# Reading a minibinder interface, mutation by mutation

The target is a bacterial TIGR02647 family protein.

Target sequence: MLTPPPKLTPDLVAELNFLAHYDLDTMQEGIKVHKDAEPAVIAAVQRLHDKKLVTLADGGYLTALGREVAEALQSTLTILAAK

Starting minibinder sequence: NNNSSDEDDDNPNFQTVSSKSKYNKAAKEIDKELMDAHDLAQKLIETDAEVQRRYDARIRRLLEAGKLSPSNVLKSYLGFLLEVKLLLKARKAQ

Modelled complex:
């Protein structure tokens, strides 16, 4: 096994949850996290920005790479939920 | 104090997440779906030789393309969760 599978830590899951809220059917939806939001959400969005998956430290738009990850995530979740 | 605002900065192109938003409920539901799928895939990687070979093939493809990075591994892994479900469904159809 070349690389162990990713660990879905609580931090990574919070990051994926934020990406799951983007509407991928529109080209111009952004999400901003207000300063009074849950601390875990504020921190997750900062980490997404540090990874260059979103455009702003408080969210903004998806980057090109962020859109690719969000598309993979939302496609998988849709099919898993359909059973 | 500095936490209250009388105005909602409601940009039509921006959704705002705040202490009052419904975001947290939806996030918990997504957590369960992701963790259930992850737990299943992780178990099968350890116990099912074909599932392990399919995982390793995905990693090898990234390596050969020069795309082995944490973000690309994560993207590939999200698709792998679906591949595992389809493999099990195909096995039951026989």
């Amino acid at each position: 096994m070349l690389t162990p599978p990713p660990k879905l830590t609580p931090d990574l899951v919070a990051e994926l949850n934020f990406l799951a809220h983007y509407d991928l059917d529109t080209m111009q939806e952004g999400i901003k996290v207000h300063k009074d939001a849950e601390p875990a959400v504020i921190a997750a969005v900062q980490r997404l920005h540090d990874k260059k998956l979103v455009t702003l430290a408080d969210g903004g738009y998806l980057t090109a790479l962020g859109r690719e990850v969000a598309e993979a995530l939302q496609s998988t979740l849709t099919i898993l939920a359909a059973k | 104090n500095n936490n209250s605002s009388d105005e909602d900065d409601d940009n039509p192109n921006f959704q705002t997440v705040s202490s009052k938003s419904k975001y947290n409920k939806a996030a918990k539901e997504i957590d369960k779906e992701l963790m259930d799928a992850h737990d299943l895939a992780q178990k099968l990687i350890e116990t099912d030789a074909e599932v392990q070979r399919r995982y390793d093939a995905r990693i090898r493809r990234l390596l050969e393309a020069g795309k082995l990075s944490p973000s690309n591994v994560l993207k590939s892994y999200l698709g792998f969760l679906l591949e595992v479900k389809l493999l099990l469904k195909a096995r039951k159809a026989q």

All structures and binding outcomes here are predictions, with no measurements behind them.

## The target's N-terminal tail and exposed strand

The short version for H38R + Y77E, written here as H38->R + Y77->E: likely far worse binding than the starting design, our first template. Originally, binder H38 in helix 1 rests against target L8, and binder Y77 in helix 3 against target P5 and P6. The candidate cannot be placed reliably, so its contacts are unknown. Charges may suit this nonpolar tail poorly, but neither mutation can be blamed alone. Both are dropped.

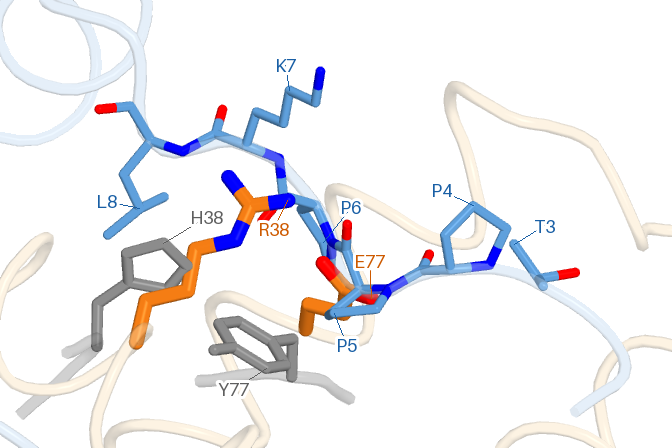
H38->R + Y77->E laid onto the earlier pose beside target T3 through L8, with old side chains gray, new ones orange and target residues blue. Here and below, any dashes link polar atoms that lie close in one sampled model; the text counts only contacts that most of the models share.

For Q15->K + E33->I, the predicted call is enhanced binding. In the binder's strand, K15 turns a hydrogen bond with target E29 into a salt bridge. In helix 1, I33 settles against target L77, L80 and A81, a hydrophobic patch that glutamate only grazes. Either change could plausibly help, and this candidate becomes the template.

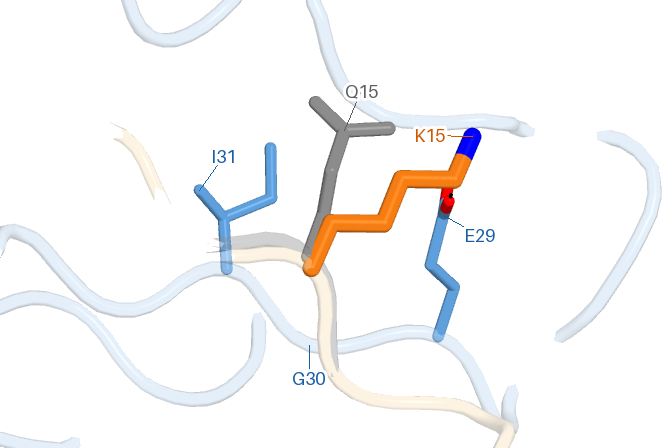
Q15->K beside target E29, G30 and I31.

The binder bearing K15->Q + Q52->R is expected to stick about as well as the template. Its Q15 trades the salt bridge for hydrogen bonds to target E29 and the H21 backbone, and touches target I31. In binder helix 2, position 52 loses a marginal contact with target M1. The template stays.

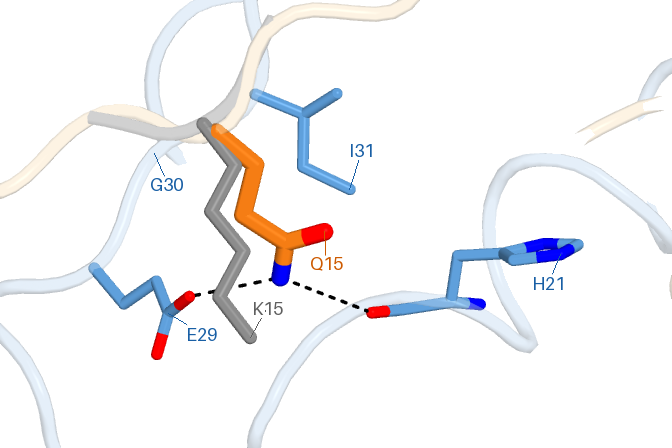
K15->Q beside target H21, E29, G30 and I31.

The candidate with K15->Q alone is modelled to associate about as readily as the template, which keeps K15. A hydrogen bond again replaces the salt bridge, while backbone pairing with target G30 and K32 persists. Since removing the lysine has no clear cost, E33->I probably accounts for the earlier gain.

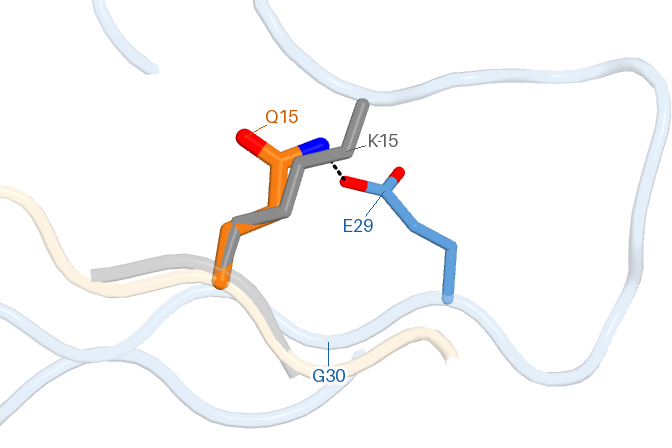
K15->Q beside target E29 and G30.

## Binder helices 1 and 2 and the adjoining loop

When A26->K is introduced, the predicted complex is tighter. Alanine in binder helix 1 scarcely reaches target H21, whereas lysine lies against it. The longer side chain may supply useful packing, even though the backbone of binder A27 loses its hydrogen bond to target N17. K26 joins the template.

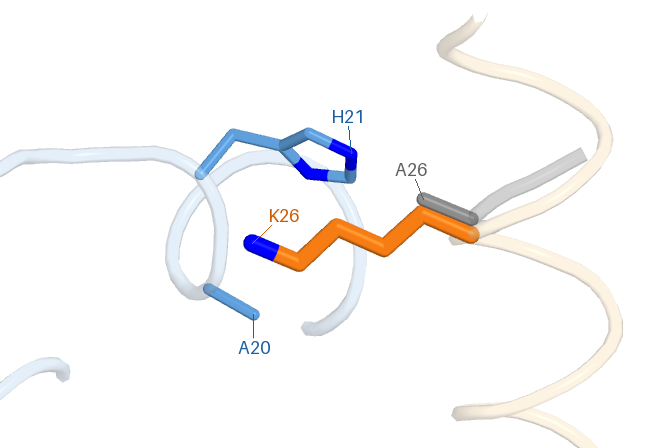
A26->K beside target A20 and H21.

With Y55->Q installed, the binder is predicted to be far inferior. Tyrosine in helix 2 contacts target M1, T3, P4 and P5 and hydrogen-bonds to the T3 and P4 backbone. Glutamine retains only the P5 contact, and binder I45 and I59 also let go of the tail. The ring seems to hold this stretch in place, and the template keeps it.

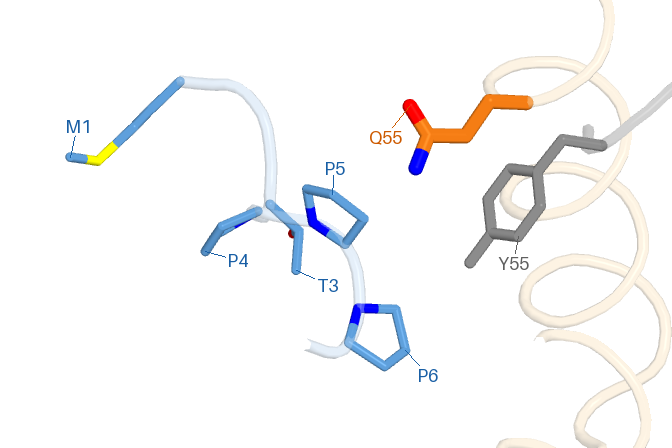
Y55->Q beside target M1 and T3 through P6.

In brief, K15->V + L34->D likely binds far worse and is set aside. Binder V15 preserves strand pairing but loses the salt bridge. In helix 1, L34 nestles among target L16, L73 and L77, while aspartate merely brushes L77. A charge in this hydrophobic site is the likelier culprit, though it is not tested alone.

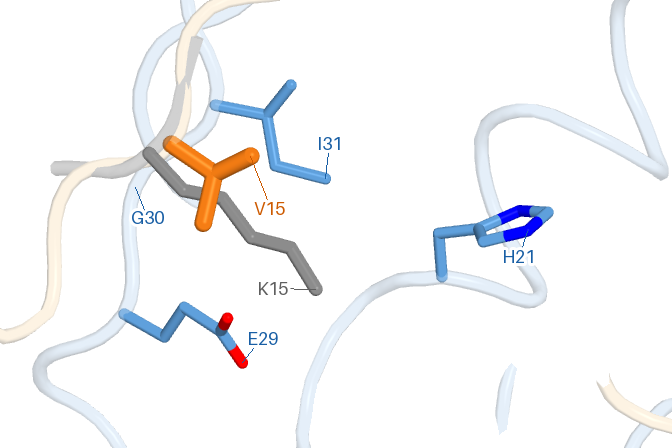
K15->V beside target H21, E29, G30 and I31.

The prediction for S19->R is essentially unchanged binding. Serine, in the loop after the binder's strand, hydrogen-bonds to target D36 through both backbone and side chain. Arginine touches D36 without either bond, suggesting that they contribute little overall. The template retains S19.

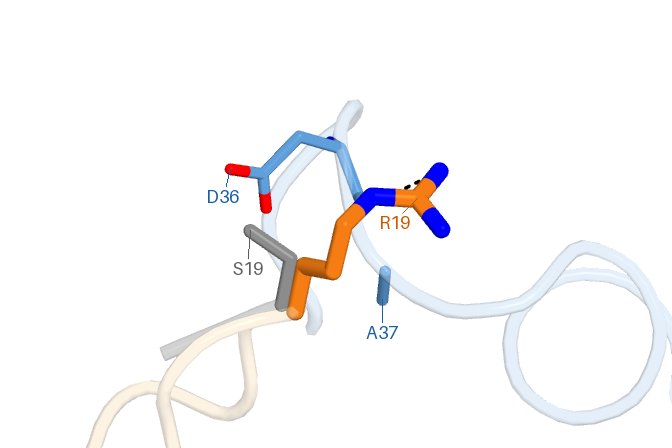
S19->R beside target D36 and A37.

## Around the helical bundle and strand

The binder bearing R60->I + L82->F is expected to stick less well than the template. Position 60 in helix 2 still meets target L2, and F82 in helix 3 reaches target T76 as well as I79. Binder Y55, however, loses its packing against target P4. These contacts do not single out a cause, and neither mutation is kept.

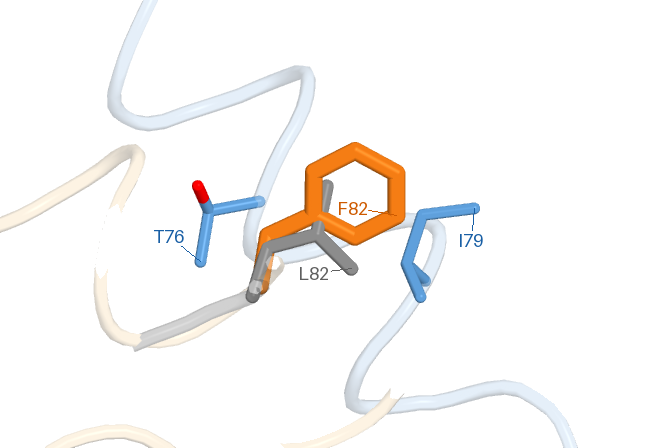
L82->F beside target T76 and I79.

The M35->F + V73->P candidate is modelled to associate less readily, so the template stands. In helix 1, F35 makes fuller contact with target L8 and V13. In helix 3, P73 gives up valine's contact with target P6 and only skims target L12 and K51. Proline can disturb a helix, which may outweigh the added packing, but the mutations are not separated.

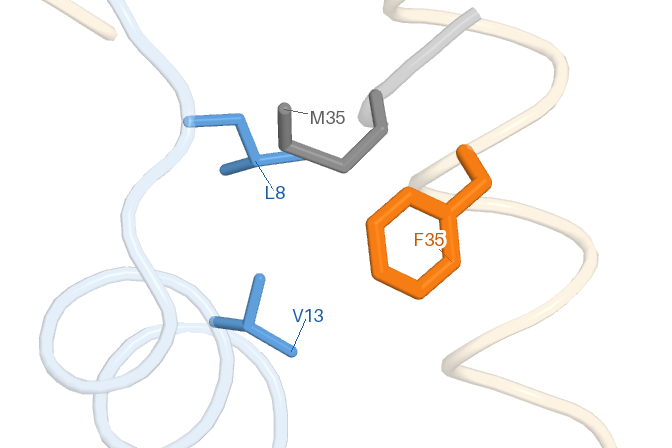
M35->F beside target L8 and V13.

When Y55->L + R60->Y is introduced, the computed complex is far weaker. In helix 2, L55 loses tyrosine's tail contacts and only grazes target P6, while Y60 fails to hold target L2. Binder I45, I59 and Y77 also lose tail contacts. Together with Y55->Q, this suggests that neither polarity nor hydrophobicity alone replaces tyrosine, though Y60 may share the blame. Both mutations are discarded.

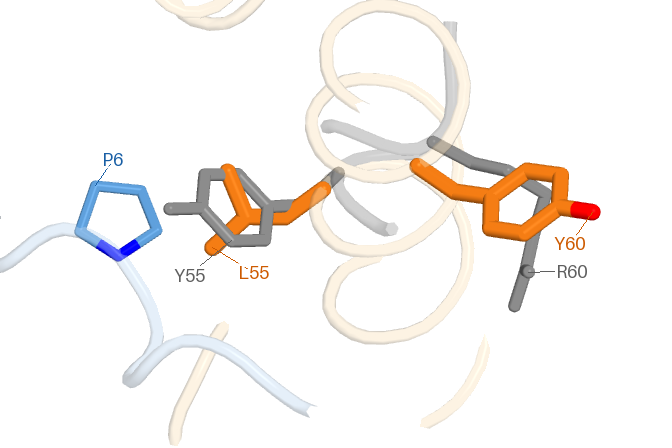
Y55->L + R60->Y near target P6, with the old binder laid onto the new pose.

With F14->Y installed, the binder is predicted to be roughly equivalent. This strand residue still lies against target G30, K32, G60 and Y61, losing only I31. The added hydroxyl appears tolerated without benefit, and F14 stays.

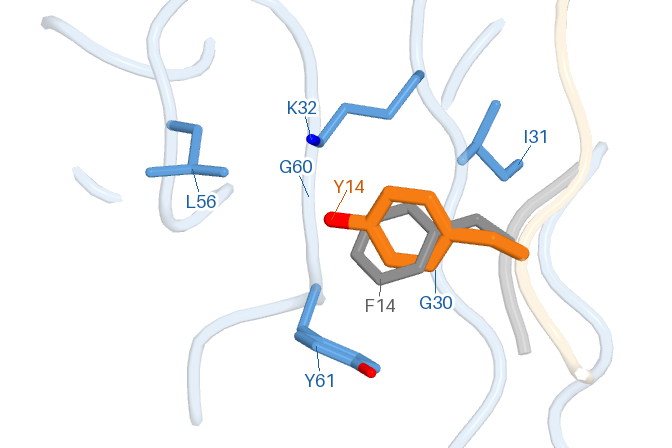
F14->Y among target G30, I31, K32, L56, G60 and Y61.

The short version for L78->H: likely far worse binding. In helix 3, histidine keeps leucine's contacts with target L16, A72 and L73 and its backbone hydrogen bond to target T76, so these contacts do not explain the drop. Burying a polar ring among nonpolar side chains may be costly, and binder S71 and V73 also lose contacts. Leucine remains.

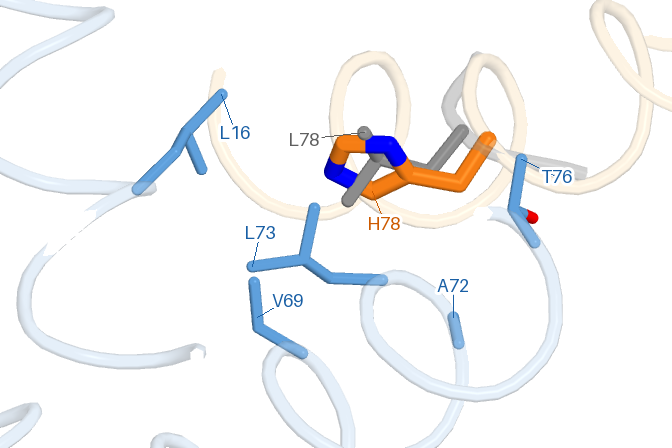
L78->H among target L16, V69, A72, L73 and T76.

For D56->V, the predicted call is reduced binding. This helix 2 position shifts from target M1 to L2. Meanwhile, binder R60 loses target L2, and binder Y55 loses packing against target M1 and P4. Valine may rearrange the tail at its neighbors' expense, and it is not adopted.

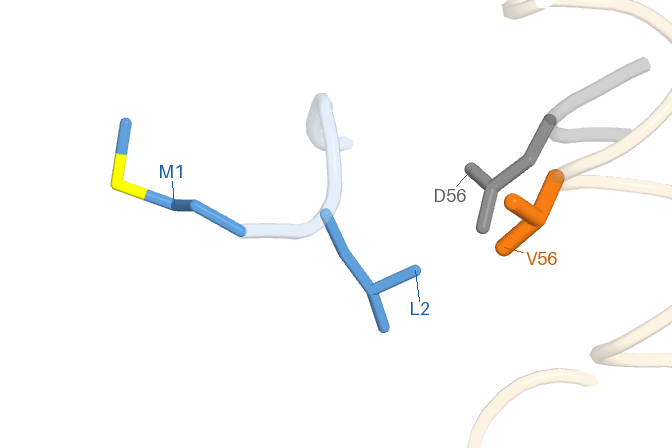
D56->V beside target M1 and L2.

The binder bearing S71->L is expected to stick better than the template. Serine in helix 3 touches only target L65, while leucine spans L65 and V69. Covering more of this hydrophobic helix face plausibly explains the gain. L71 is carried forward.

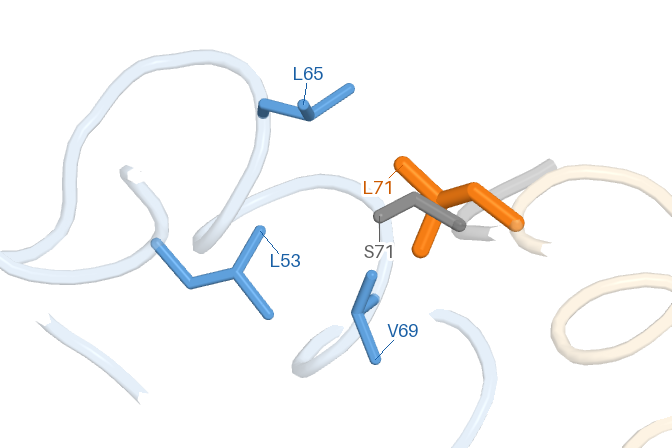
S71->L beside target L53, L65 and V69.

## Side chains along the binder's strand and loop

The K15->I candidate is modelled to associate about as readily as the template. Isoleucine leans on target E29 without a salt bridge and preserves backbone pairing with target G30 and K32. The charge again looks dispensable, though K15 stays.

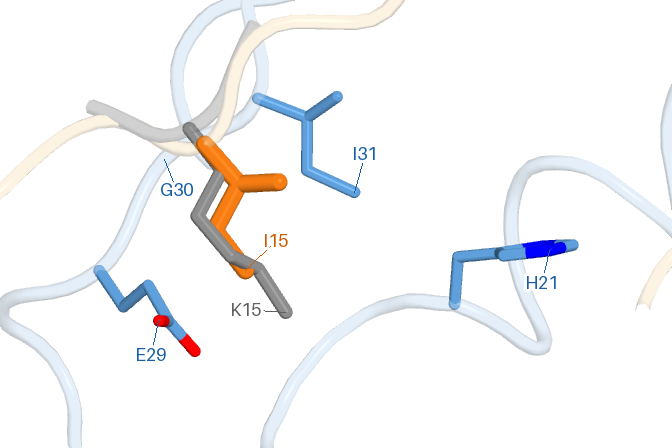
K15->I beside target H21, E29, G30 and I31.

When F14->T + A37->Y is introduced, the predicted complex is about as tight as before. Threonine gives up most of phenylalanine's packing, only skimming target G30 and K32. In helix 1, Y37 makes fuller contact with target L80, and binder H38 and K85 gain hydrogen bonds to the target backbone. Gains may offset losses, or both mutations may matter little. Neither is kept.

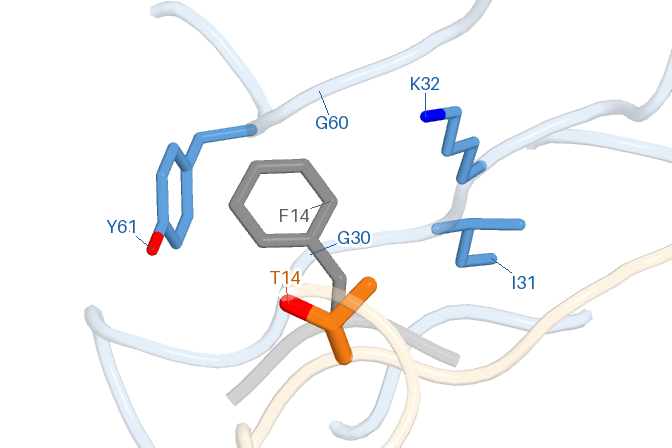
F14->T among target G30, I31, K32, G60 and Y61.

With S19->A installed, the binder is expected to be about equivalent. Alanine in this loop keeps the backbone hydrogen bond and contact with target D36, losing the side-chain bond. As with arginine, the hydroxyl seems unnecessary. The template is unchanged.

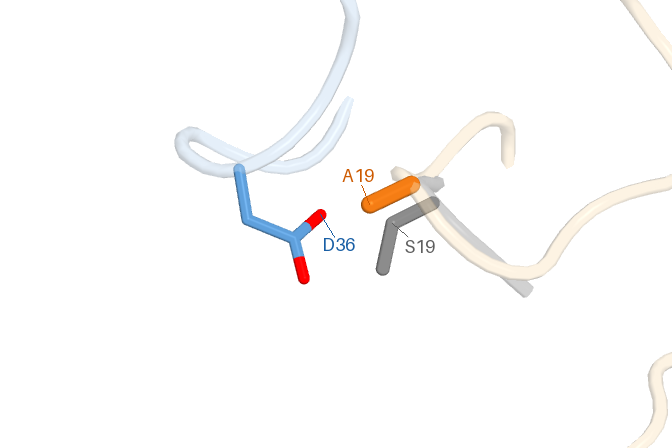
S19->A beside target D36.

## The whole interface

The best design in the series carries Q15->K + A26->K + E33->I + S71->L. It is predicted to bind far better than the start, with a confidently modelled interface.

Final sequence: NNNSSDEDDDNPNFKTVSSKSKYNKKAKEIDKILMDAHDLAQKLIETDAEVQRRYDARIRRLLEAGKLSPLNVLKSYLGFLLEVKLLLKARKAQ

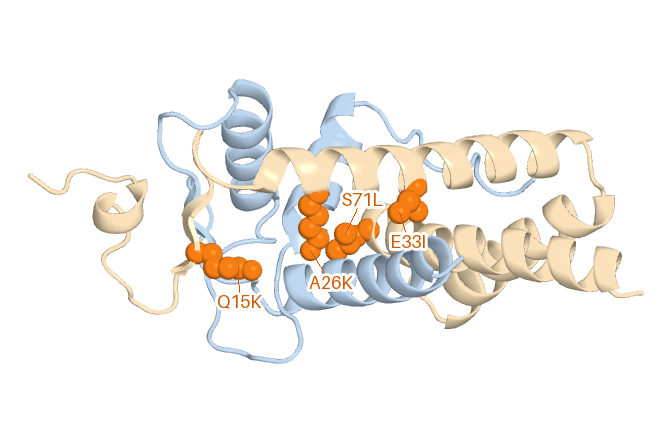
The final complex, with the target pale blue, the binder pale orange and side chains that differ from the start as orange spheres.

The predictions favor hydrophobic side chains against the target's helices: binder I33 on target L77, L80 and A81, binder L71 on target L65 and V69, and binder L78 on target L16, A72 and L73. Binder L34 probably belongs in this group too. At binder position 26, they prefer lysine, which reaches target H21, to alanine.

Along the target's proline-rich tail, they favor binder Y55, which combines ring packing with hydrogen bonding, and aspartate over valine beside it at 56. The binder's strand pairs with target G30, K32 and H34 through its backbone, which may explain why position 15 accepts lysine, glutamine or isoleucine. Binder positions 14 and 19 also tolerate the changes tried.

The predictions argue against replacing binder Y55 or putting a polar ring at 78. Less certainly, because the evidence comes from paired mutations, they discourage introducing charges at binder positions 34, 38 and 77, proline at 73, or the combination R60->I + L82->F.